Substitutions in a nanobody directed at acyl carrier protein

The target is an acyl carrier protein, a small helical protein of the kind that carries growing acyl chains between enzymes. The site lies mostly on helices, with some loop residues, and mixes nonpolar side chains with polar and charged ones.

Target sequence: MNTRIRELLARHGALPVGVDSLADEADLYEAGLTSFASVQLMLALEEAFDIEFPDSLLNRKSFSSIAAISAAVASLRPEQQVA

Starting nanobody sequence: EVQLLESGGGLVQAGDSLRLSCAASGRTSSIAATGWFRQAPGKEREFVAAIDKSGTSTYYADSVKGRFTISRDNAKNTVYLQMNSLKPEDTAIYYCAAIVLYWDDTVDRPEDYYYWGQGTQVTVSS

The predicted pose of the binder on its target:
């Protein structure tokens, strides 16, 4: 999950630093994530993980770090069906 | 996705009033703030006013303070700009725009607005 989130962040985040240099808990706003790029990232996450962010998760806290994004995405994915 | 549609523009005389409306449709729960910008011919887009989702925080450019009032009707997903004491220098295309996620407290930068309307013309003659 975090590897894919990092790929999407690299593609859409427009950060001045490489995503590999960021710890999972690093503050993405301080790393240069803009509000515009965070919306593009949100839409990319929705498509990649087949989810829809509710308005309760459309906030700075949910997108503040790779770990926060991972937690938000995990909370929205349906329980894995394994047959 | 969100669609914004401005209405209420027109031709008026100096000193008149107009009310602009910005009706939002689609995924409107994703809007954190709604703002108005304007662009006169040959000039850059300029911030006019903004209001947050709750309606408790309002922001105004110095050039319109005391004359313009921004408000919202959450039941209709509509933001209003009441423009009083209009001047010829208020002539512009007025754009409604929406912020989806706040990163900081700044509302006057157009690059932070993700969704934009098509604009409505306001012309103020002397």
């Amino acid at each position: 999950m975090n590897t894919r989130i990092r790929e999407l962040l690299a593609r859409h985040g427009a950060l001045p630093v490489g995503v590999d240099s960021l710890a999972d808990e690093a503050d993405l706003y301080e790393a240069g994530l803009t509000s515009f790029a965070s919306v593009q990232l949100m839409l990319a996450l929705e498509e990649a993980f087949d989810i829809e962010f509710p308005d309760s998760l459309l906030n700075r806290k949910s997108f503040s770090s790779i770990a926060a994004i991972s937690a938000a995405v995990a909370s929205l994915r349906p329980e894995q069906q394994v047959a | 996705e969100v669609q914004l549609l401005e209405s209420g523009g027109g031709l008026v005389q100096a000193g008149d009033s107009l009310r602009l409306s910005c009706a939002a449709s689609g995924r409107t729960s994703s809007i954190a703030a709604t703002g108005w910008f304007r662009q006169a011919p040959g000039k850059e887009r300029e911030f006019v006013a903004a209001i947050d989702k709750s309606g408790t925080s309002t922001y105004y450019a110095d050039s319109v303070k005391g004359r313009f009032t921004i408000s919202r009707d959450n039941a209709k997903n509509t933001v209003y700009l009441q423009m009083n004491s209009l001047k010829p220098e208020d002539t512009a295309i007025y754009y409604c725009a929406a912020i989806v996620l706040y990163w900081d407290d700044t509302v006057d930068r157009p690059e932070d607005y993700y969704y934009w309307g098509q604009g409505t013309q306001v012309t103020v003659s002397s």

All structures and binding outcomes here are predicted rather than measured. Numbering runs sequentially along each chain and follows no antibody scheme.

The starting nanobody is the first lead. In its CDR3, V100 touches target V39, L101 sits among target S38, L58, N59 and F63, W103 lies by target Y29 and R60, and Y114 covers the helix around target F36. Binder R27 (CDR1) and K53 (CDR2) form salt bridges with target E46 and D55, respectively.

Round 1 changes S to R at position 30, A to L at position 32 and W to M at position 103, and is predicted to boost binding greatly. In CDR1, R30 takes over the salt bridge to target E46 from R27, and L32 reaches target D55 and L58, which alanine did not. M103 keeps target Y29, S35 and R60 but gives up tryptophan's wider contacts, while binder Y102 gains backbone hydrogen bonds to target L58 and R60. The credit cannot be divided, and all three substitutions enter the current lead.

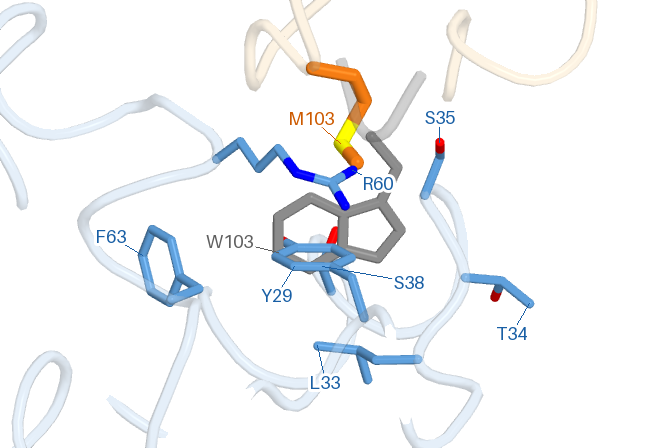
W to M at position 103, with the old side chain gray, the new one orange, and target residues including Y29, S35 and R60 blue. Here and below, any dashes link polar atoms that lie close in one sampled model; the text follows the consensus of the predictions, so the two can differ.

Round 2, with L to P at position 32, L to I at position 101 and M to W at position 103, scores far below the current lead. P32 loses target D55 and L58, whereas I101 keeps leucine's partners. W103 recovers target L33, S38 and F63, yet the hydrogen bonds from binder Y102 to target L58 and binder D112 to target S35 disappear. The bulky ring may displace the loop.

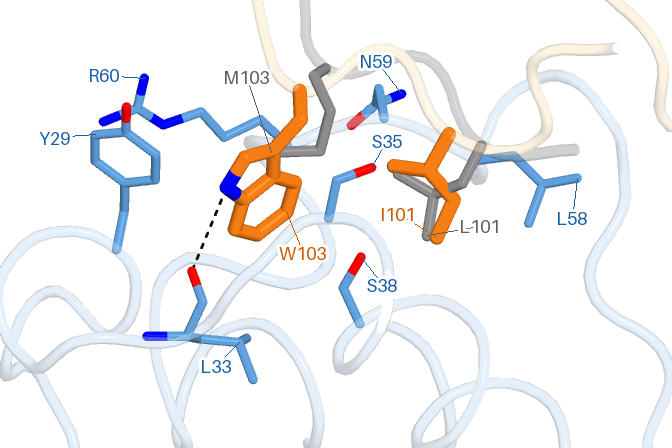
L to I at position 101 and M to W at position 103, near target Y29, S38 and L58.

Round 3 substitutes R to L at position 27 and Y to R at position 102, and is predicted to diminish binding. L27 loses only a marginal contact with target E52, and R102 retains the backbone hydrogen bonds. The contacts leave the decline unexplained.

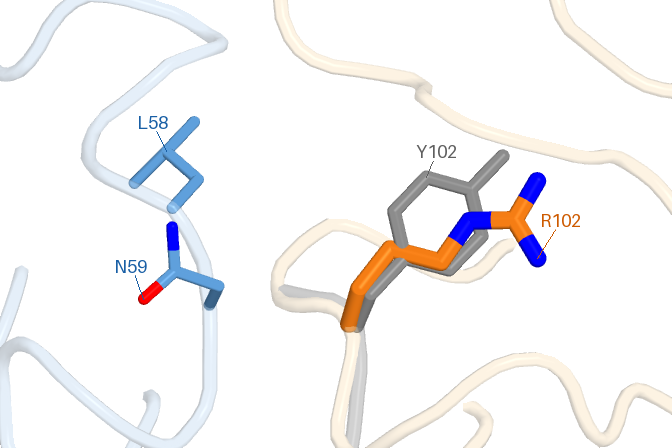
Y to R at position 102, beside target L58 and N59.

In round 4, L to I at position 101, Y to F at position 114 and Y to L at position 115 together score below the current lead. I101 again keeps its partners, and L115 loses a faint touch on target L43. Lacking the hydroxyl, F114 cannot hydrogen-bond to target Q40 and holds only target F36 and V39. Binder M103 also leaves target R60, and binder D112 loses its bond to target S35.

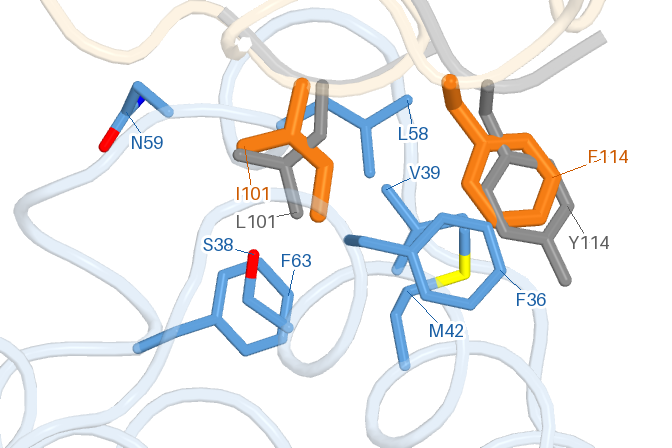
L to I at position 101 and Y to F at position 114, with target F36, V39 and L58.

Round 5 pairs L to I at position 101 with Y to I at position 102 and scores above the current lead, which it replaces. The contacts stay the same, including the bonds from binder position 102 to the backbone of target L58 and R60. Beta-branched side chains may favor the extended shape that such pairing needs, although this is an inference.

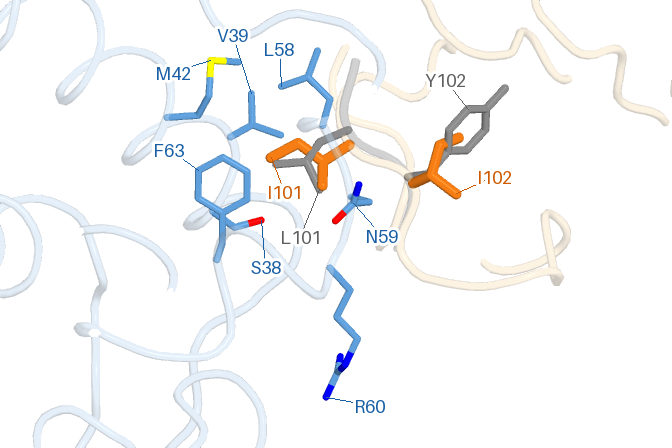
L to I at position 101 and Y to I at position 102, with target L58, R60 and F63.

Round 6 makes I to A at position 102 and Y to F at position 114, a pair predicted to diminish binding. A102 keeps the backbone bonds, and F114 still rests on target F36, V39 and Q40. The contacts show no cause, though a more flexible loop or the missing hydroxyl could contribute.

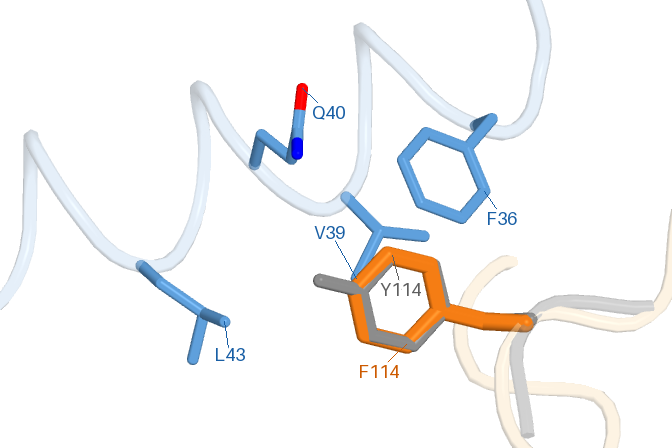
Y to F at position 114, against target F36, V39, Q40 and L43.

With R to K at position 27, R to G at position 30 and E to R at position 111, round 7 scores below the current lead. G30 forfeits arginine's packing against target M42 and its salt bridge to target E46. Binder position 27 switches its own salt bridge from target E52 to E46, apparently without compensating, and position 111 stays peripheral.

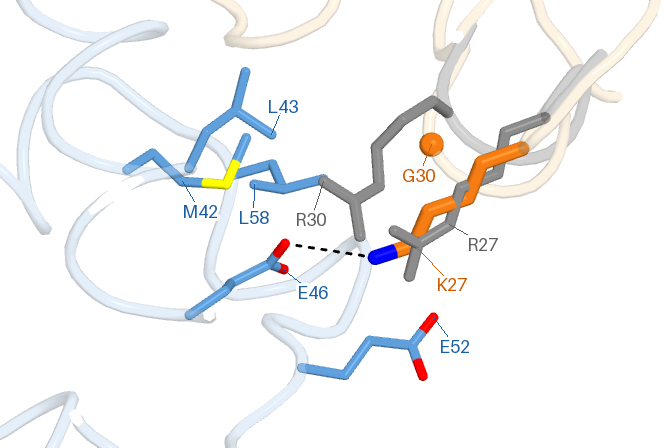
R to G at position 30 and R to K at position 27, with target M42, E46 and E52.

Round 8 introduces R to Y at position 27, I to H at position 101 and D to N at position 112, and is predicted to diminish binding sharply. The complex cannot be modelled reliably, so the new contacts are unknown. The replaced residues supplied a salt bridge to target E52, packing around target V39, L58 and F63, and a hydrogen bond to target S35. Polar histidine may suit that nonpolar patch poorly.

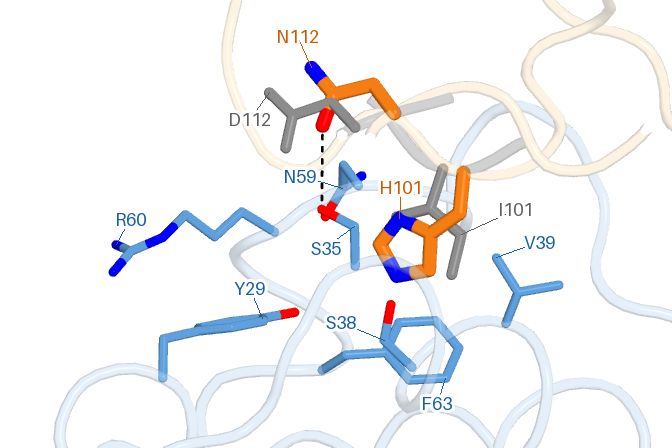
I to H at position 101 and D to N at position 112, with target S35, V39 and F63.

Round 9, combining R to N at position 30 and M to V at position 103, scores far below the current lead. Short, neutral N30 loses the salt bridge to target E46 and only grazes target M42. V103 keeps methionine's partners, though perhaps with a poorer fit, so either substitution could be responsible.

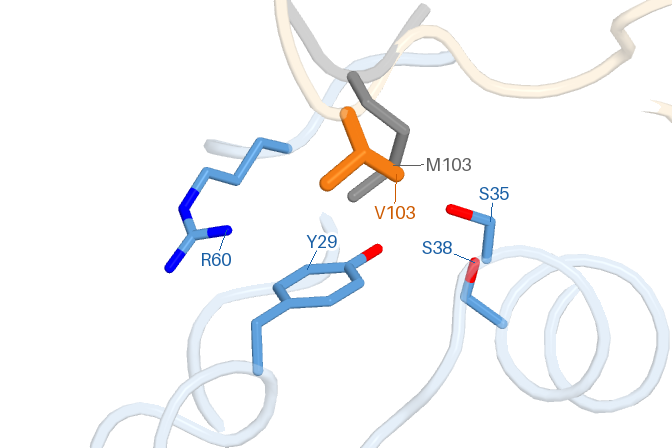
M to V at position 103, near target Y29, S35 and R60.

Round 10 changes R to Y at position 30, L to Q at position 32 and I to F at position 101, and is predicted to diminish binding greatly. Y30 meets target E46 with a hydrogen bond in place of the salt bridge, and Q32 trades packing on target L58 for hydrogen bonds to the target backbone. F101 adds target M42, while binder M103 loses target R60. The new polar contacts may not repay the cost of shedding water, and phenylalanine may crowd its neighbors.

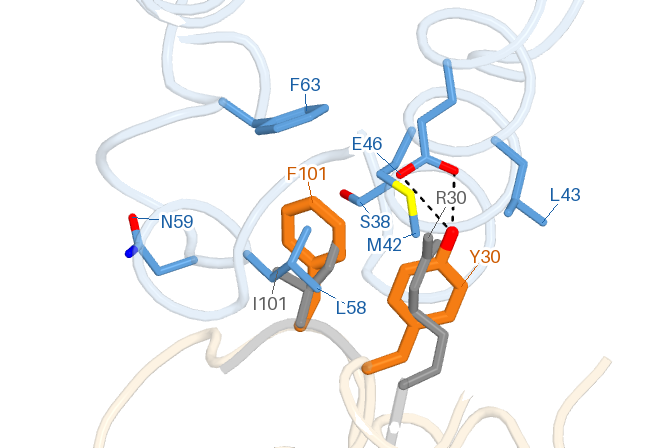
I to F at position 101 and R to Y at position 30, with target M42, E46 and F63.

In round 11, I to D at position 101 and D to E at position 112 score far below the current lead. No dependable binding arrangement emerges. Burying a carboxylate where I101 met target V39, L58 and F63 is probably costly, and the longer E112 may miss target S35.

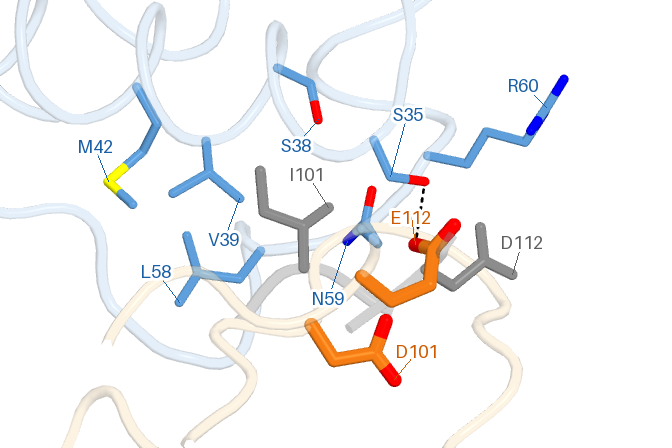
I to D at position 101 and D to E at position 112, with target S35, V39 and L58.

Round 12 brings L to F at position 32, E to S at position 111 and D to L at position 112, and is predicted to diminish binding substantially. F32 loses target D55 and L58, suggesting that the ring does not fit where leucine did. S111 remains marginal, and L112, lacking a polar side chain, bonds to target S35 through its backbone.

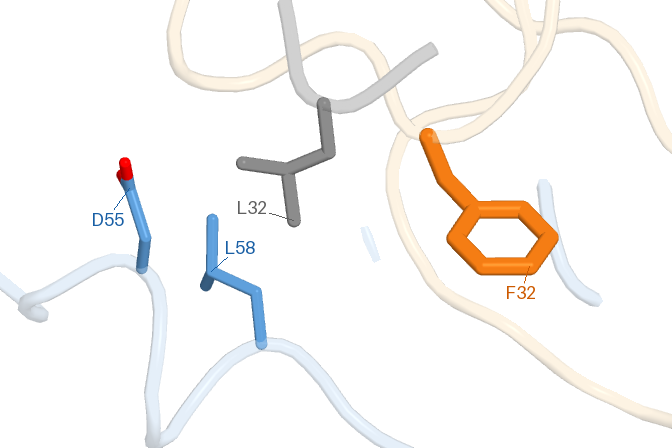
L to F at position 32, with target D55 and L58.

Round 13 combines M to Y at position 103, D to N at position 112 and Y to N at position 114, and scores far below the current lead. The nanobody's placement is too uncertain to assign contacts. Small, polar N114 is unlikely to cover target F36 and V39 as tyrosine did, and the other substitutions alter residues that both met target S35.

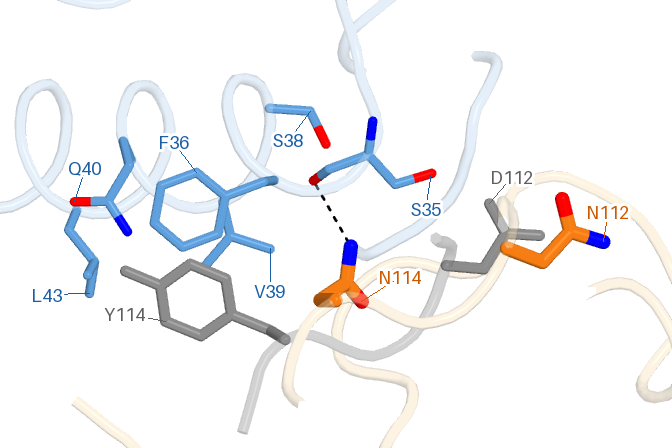
Y to N at position 114 and D to N at position 112, with target S35, F36 and V39.

In round 14, R to I at position 30, I to Q at position 102 and D to Y at position 112 leave predicted binding about unchanged, and the current lead stays. Q102 preserves the backbone pairing, but the salt bridge to target E46 and the hydrogen bond to target S35 are lost. Neither therefore appears indispensable, and the contacts do not reveal what offsets their loss.

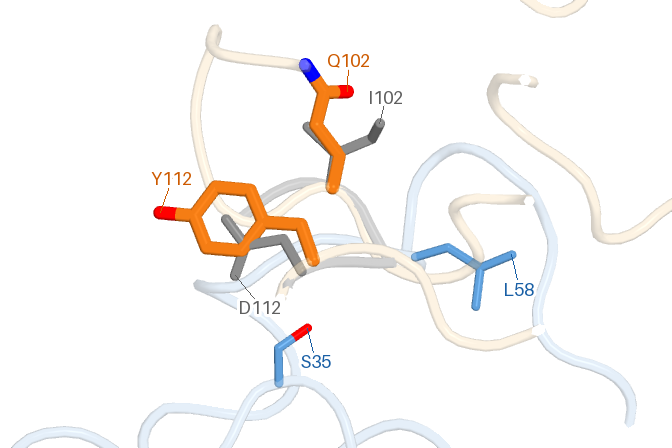
I to Q at position 102 and D to Y at position 112, with target S35 and L58.

Round 15 makes A to I at position 33, D to N at position 52 and V to P at position 107, and is predicted to boost binding. None of these binder positions has a steady target contact before or after. The effect is presumably indirect, perhaps through firmer loop packing or a stiffer CDR3. All three substitutions join the current lead.

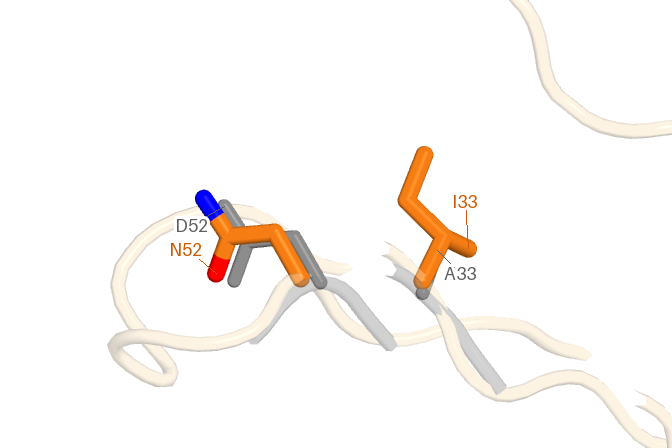
A to I at position 33 and D to N at position 52, with no target residue near enough to draw.

Round 16, with K to M at position 53 and I to V at position 101, scores far below the current lead. Uncharged M53 loses the salt bridge to target D55, and the smaller V101 no longer reaches target S38. Either loss could matter.

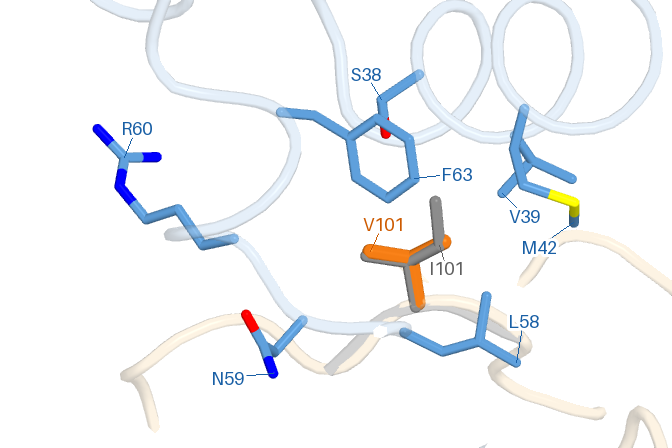
I to V at position 101, among target S38, V39, L58 and F63.

Round 17 reverts I to Y at position 102 and M to W at position 103, and is predicted to diminish binding sharply. W103 gains target L33, S35 and S38 but leaves target R60, and Y102 loses the backbone bonds to target L58 and R60. As in the starting design and round 2, tryptophan accompanies impaired backbone pairing. Y102 made these bonds when next to methionine, which suggests that tryptophan is the obstacle.

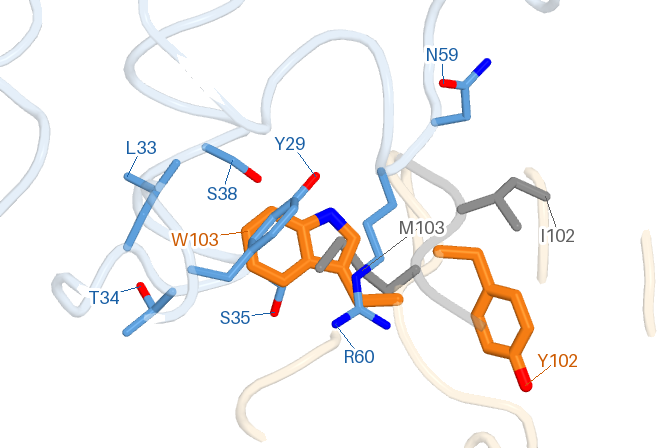
M to W at position 103 and I to Y at position 102, with target Y29, L33, S35 and R60.

Round 18 substitutes L to F at position 32, V to T at position 100 and Y to K at position 114, and scores far below the current lead. The prediction yields no trustworthy complex. Polar T100 and charged K114 replace side chains that lay against nonpolar target V39, and F32 may again fit poorly beside target L58.

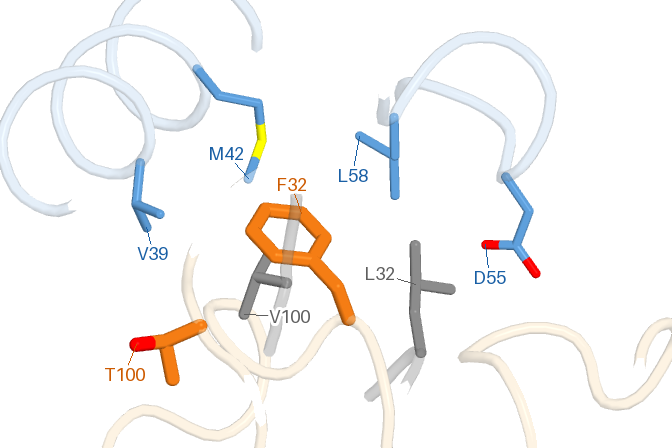
L to F at position 32 and V to T at position 100, with target V39, D55 and L58.

The best design is the lead from round 15, which carries the substitutions of rounds 1, 5 and 15 and scores far above the starting nanobody.

Final sequence: EVQLLESGGGLVQAGDSLRLSCAASGRTSRILITGWFRQAPGKEREFVAAINKSGTSTYYADSVKGRFTISRDNAKNTVYLQMNSLKPEDTAIYYCAAIVIIMDDTPDRPEDYYYWGQGTQVTVSS

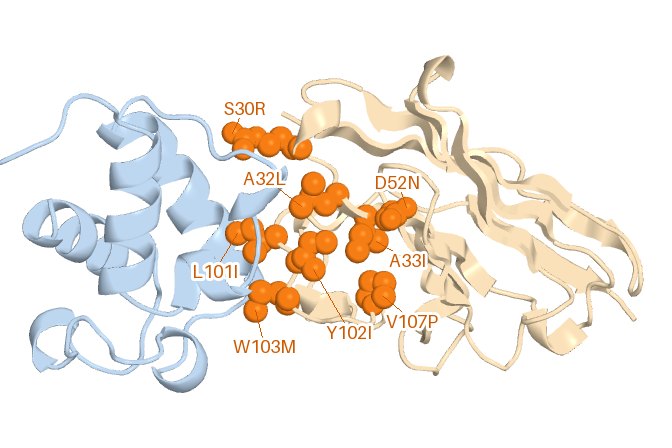
The final complex, with the target pale blue, the binder pale orange and side chains that differ from the start as orange spheres.

Against this target, the predictions favor a nonpolar CDR3 core: isoleucine or leucine at binder position 101 against target V39, L58 and F63, valine at 100 on target V39, and tyrosine at 114 over target F36, V39 and Q40. Binder position 102 pairs with the backbone of target L58 and R60, and the best design has isoleucine there beside a flexible methionine at 103. Around this core, the predictions favor binder L32 on target D55 and L58, and binder K53 opposite target D55. Binder R30 and D112 engage target E46 and S35, although one combination replaces both without predicted cost.

The predictions disfavor designs with polar, charged or aromatic residues at binder position 101, aromatic rings at 103, replacements for L32 or Y114, or a lost charge at 53. Because every round changes several residues, these preferences are inferred from combinations. Extra side-chain contact does not by itself improve predicted binding, particularly when backbone pairing is lost, while changes away from the contact surface can.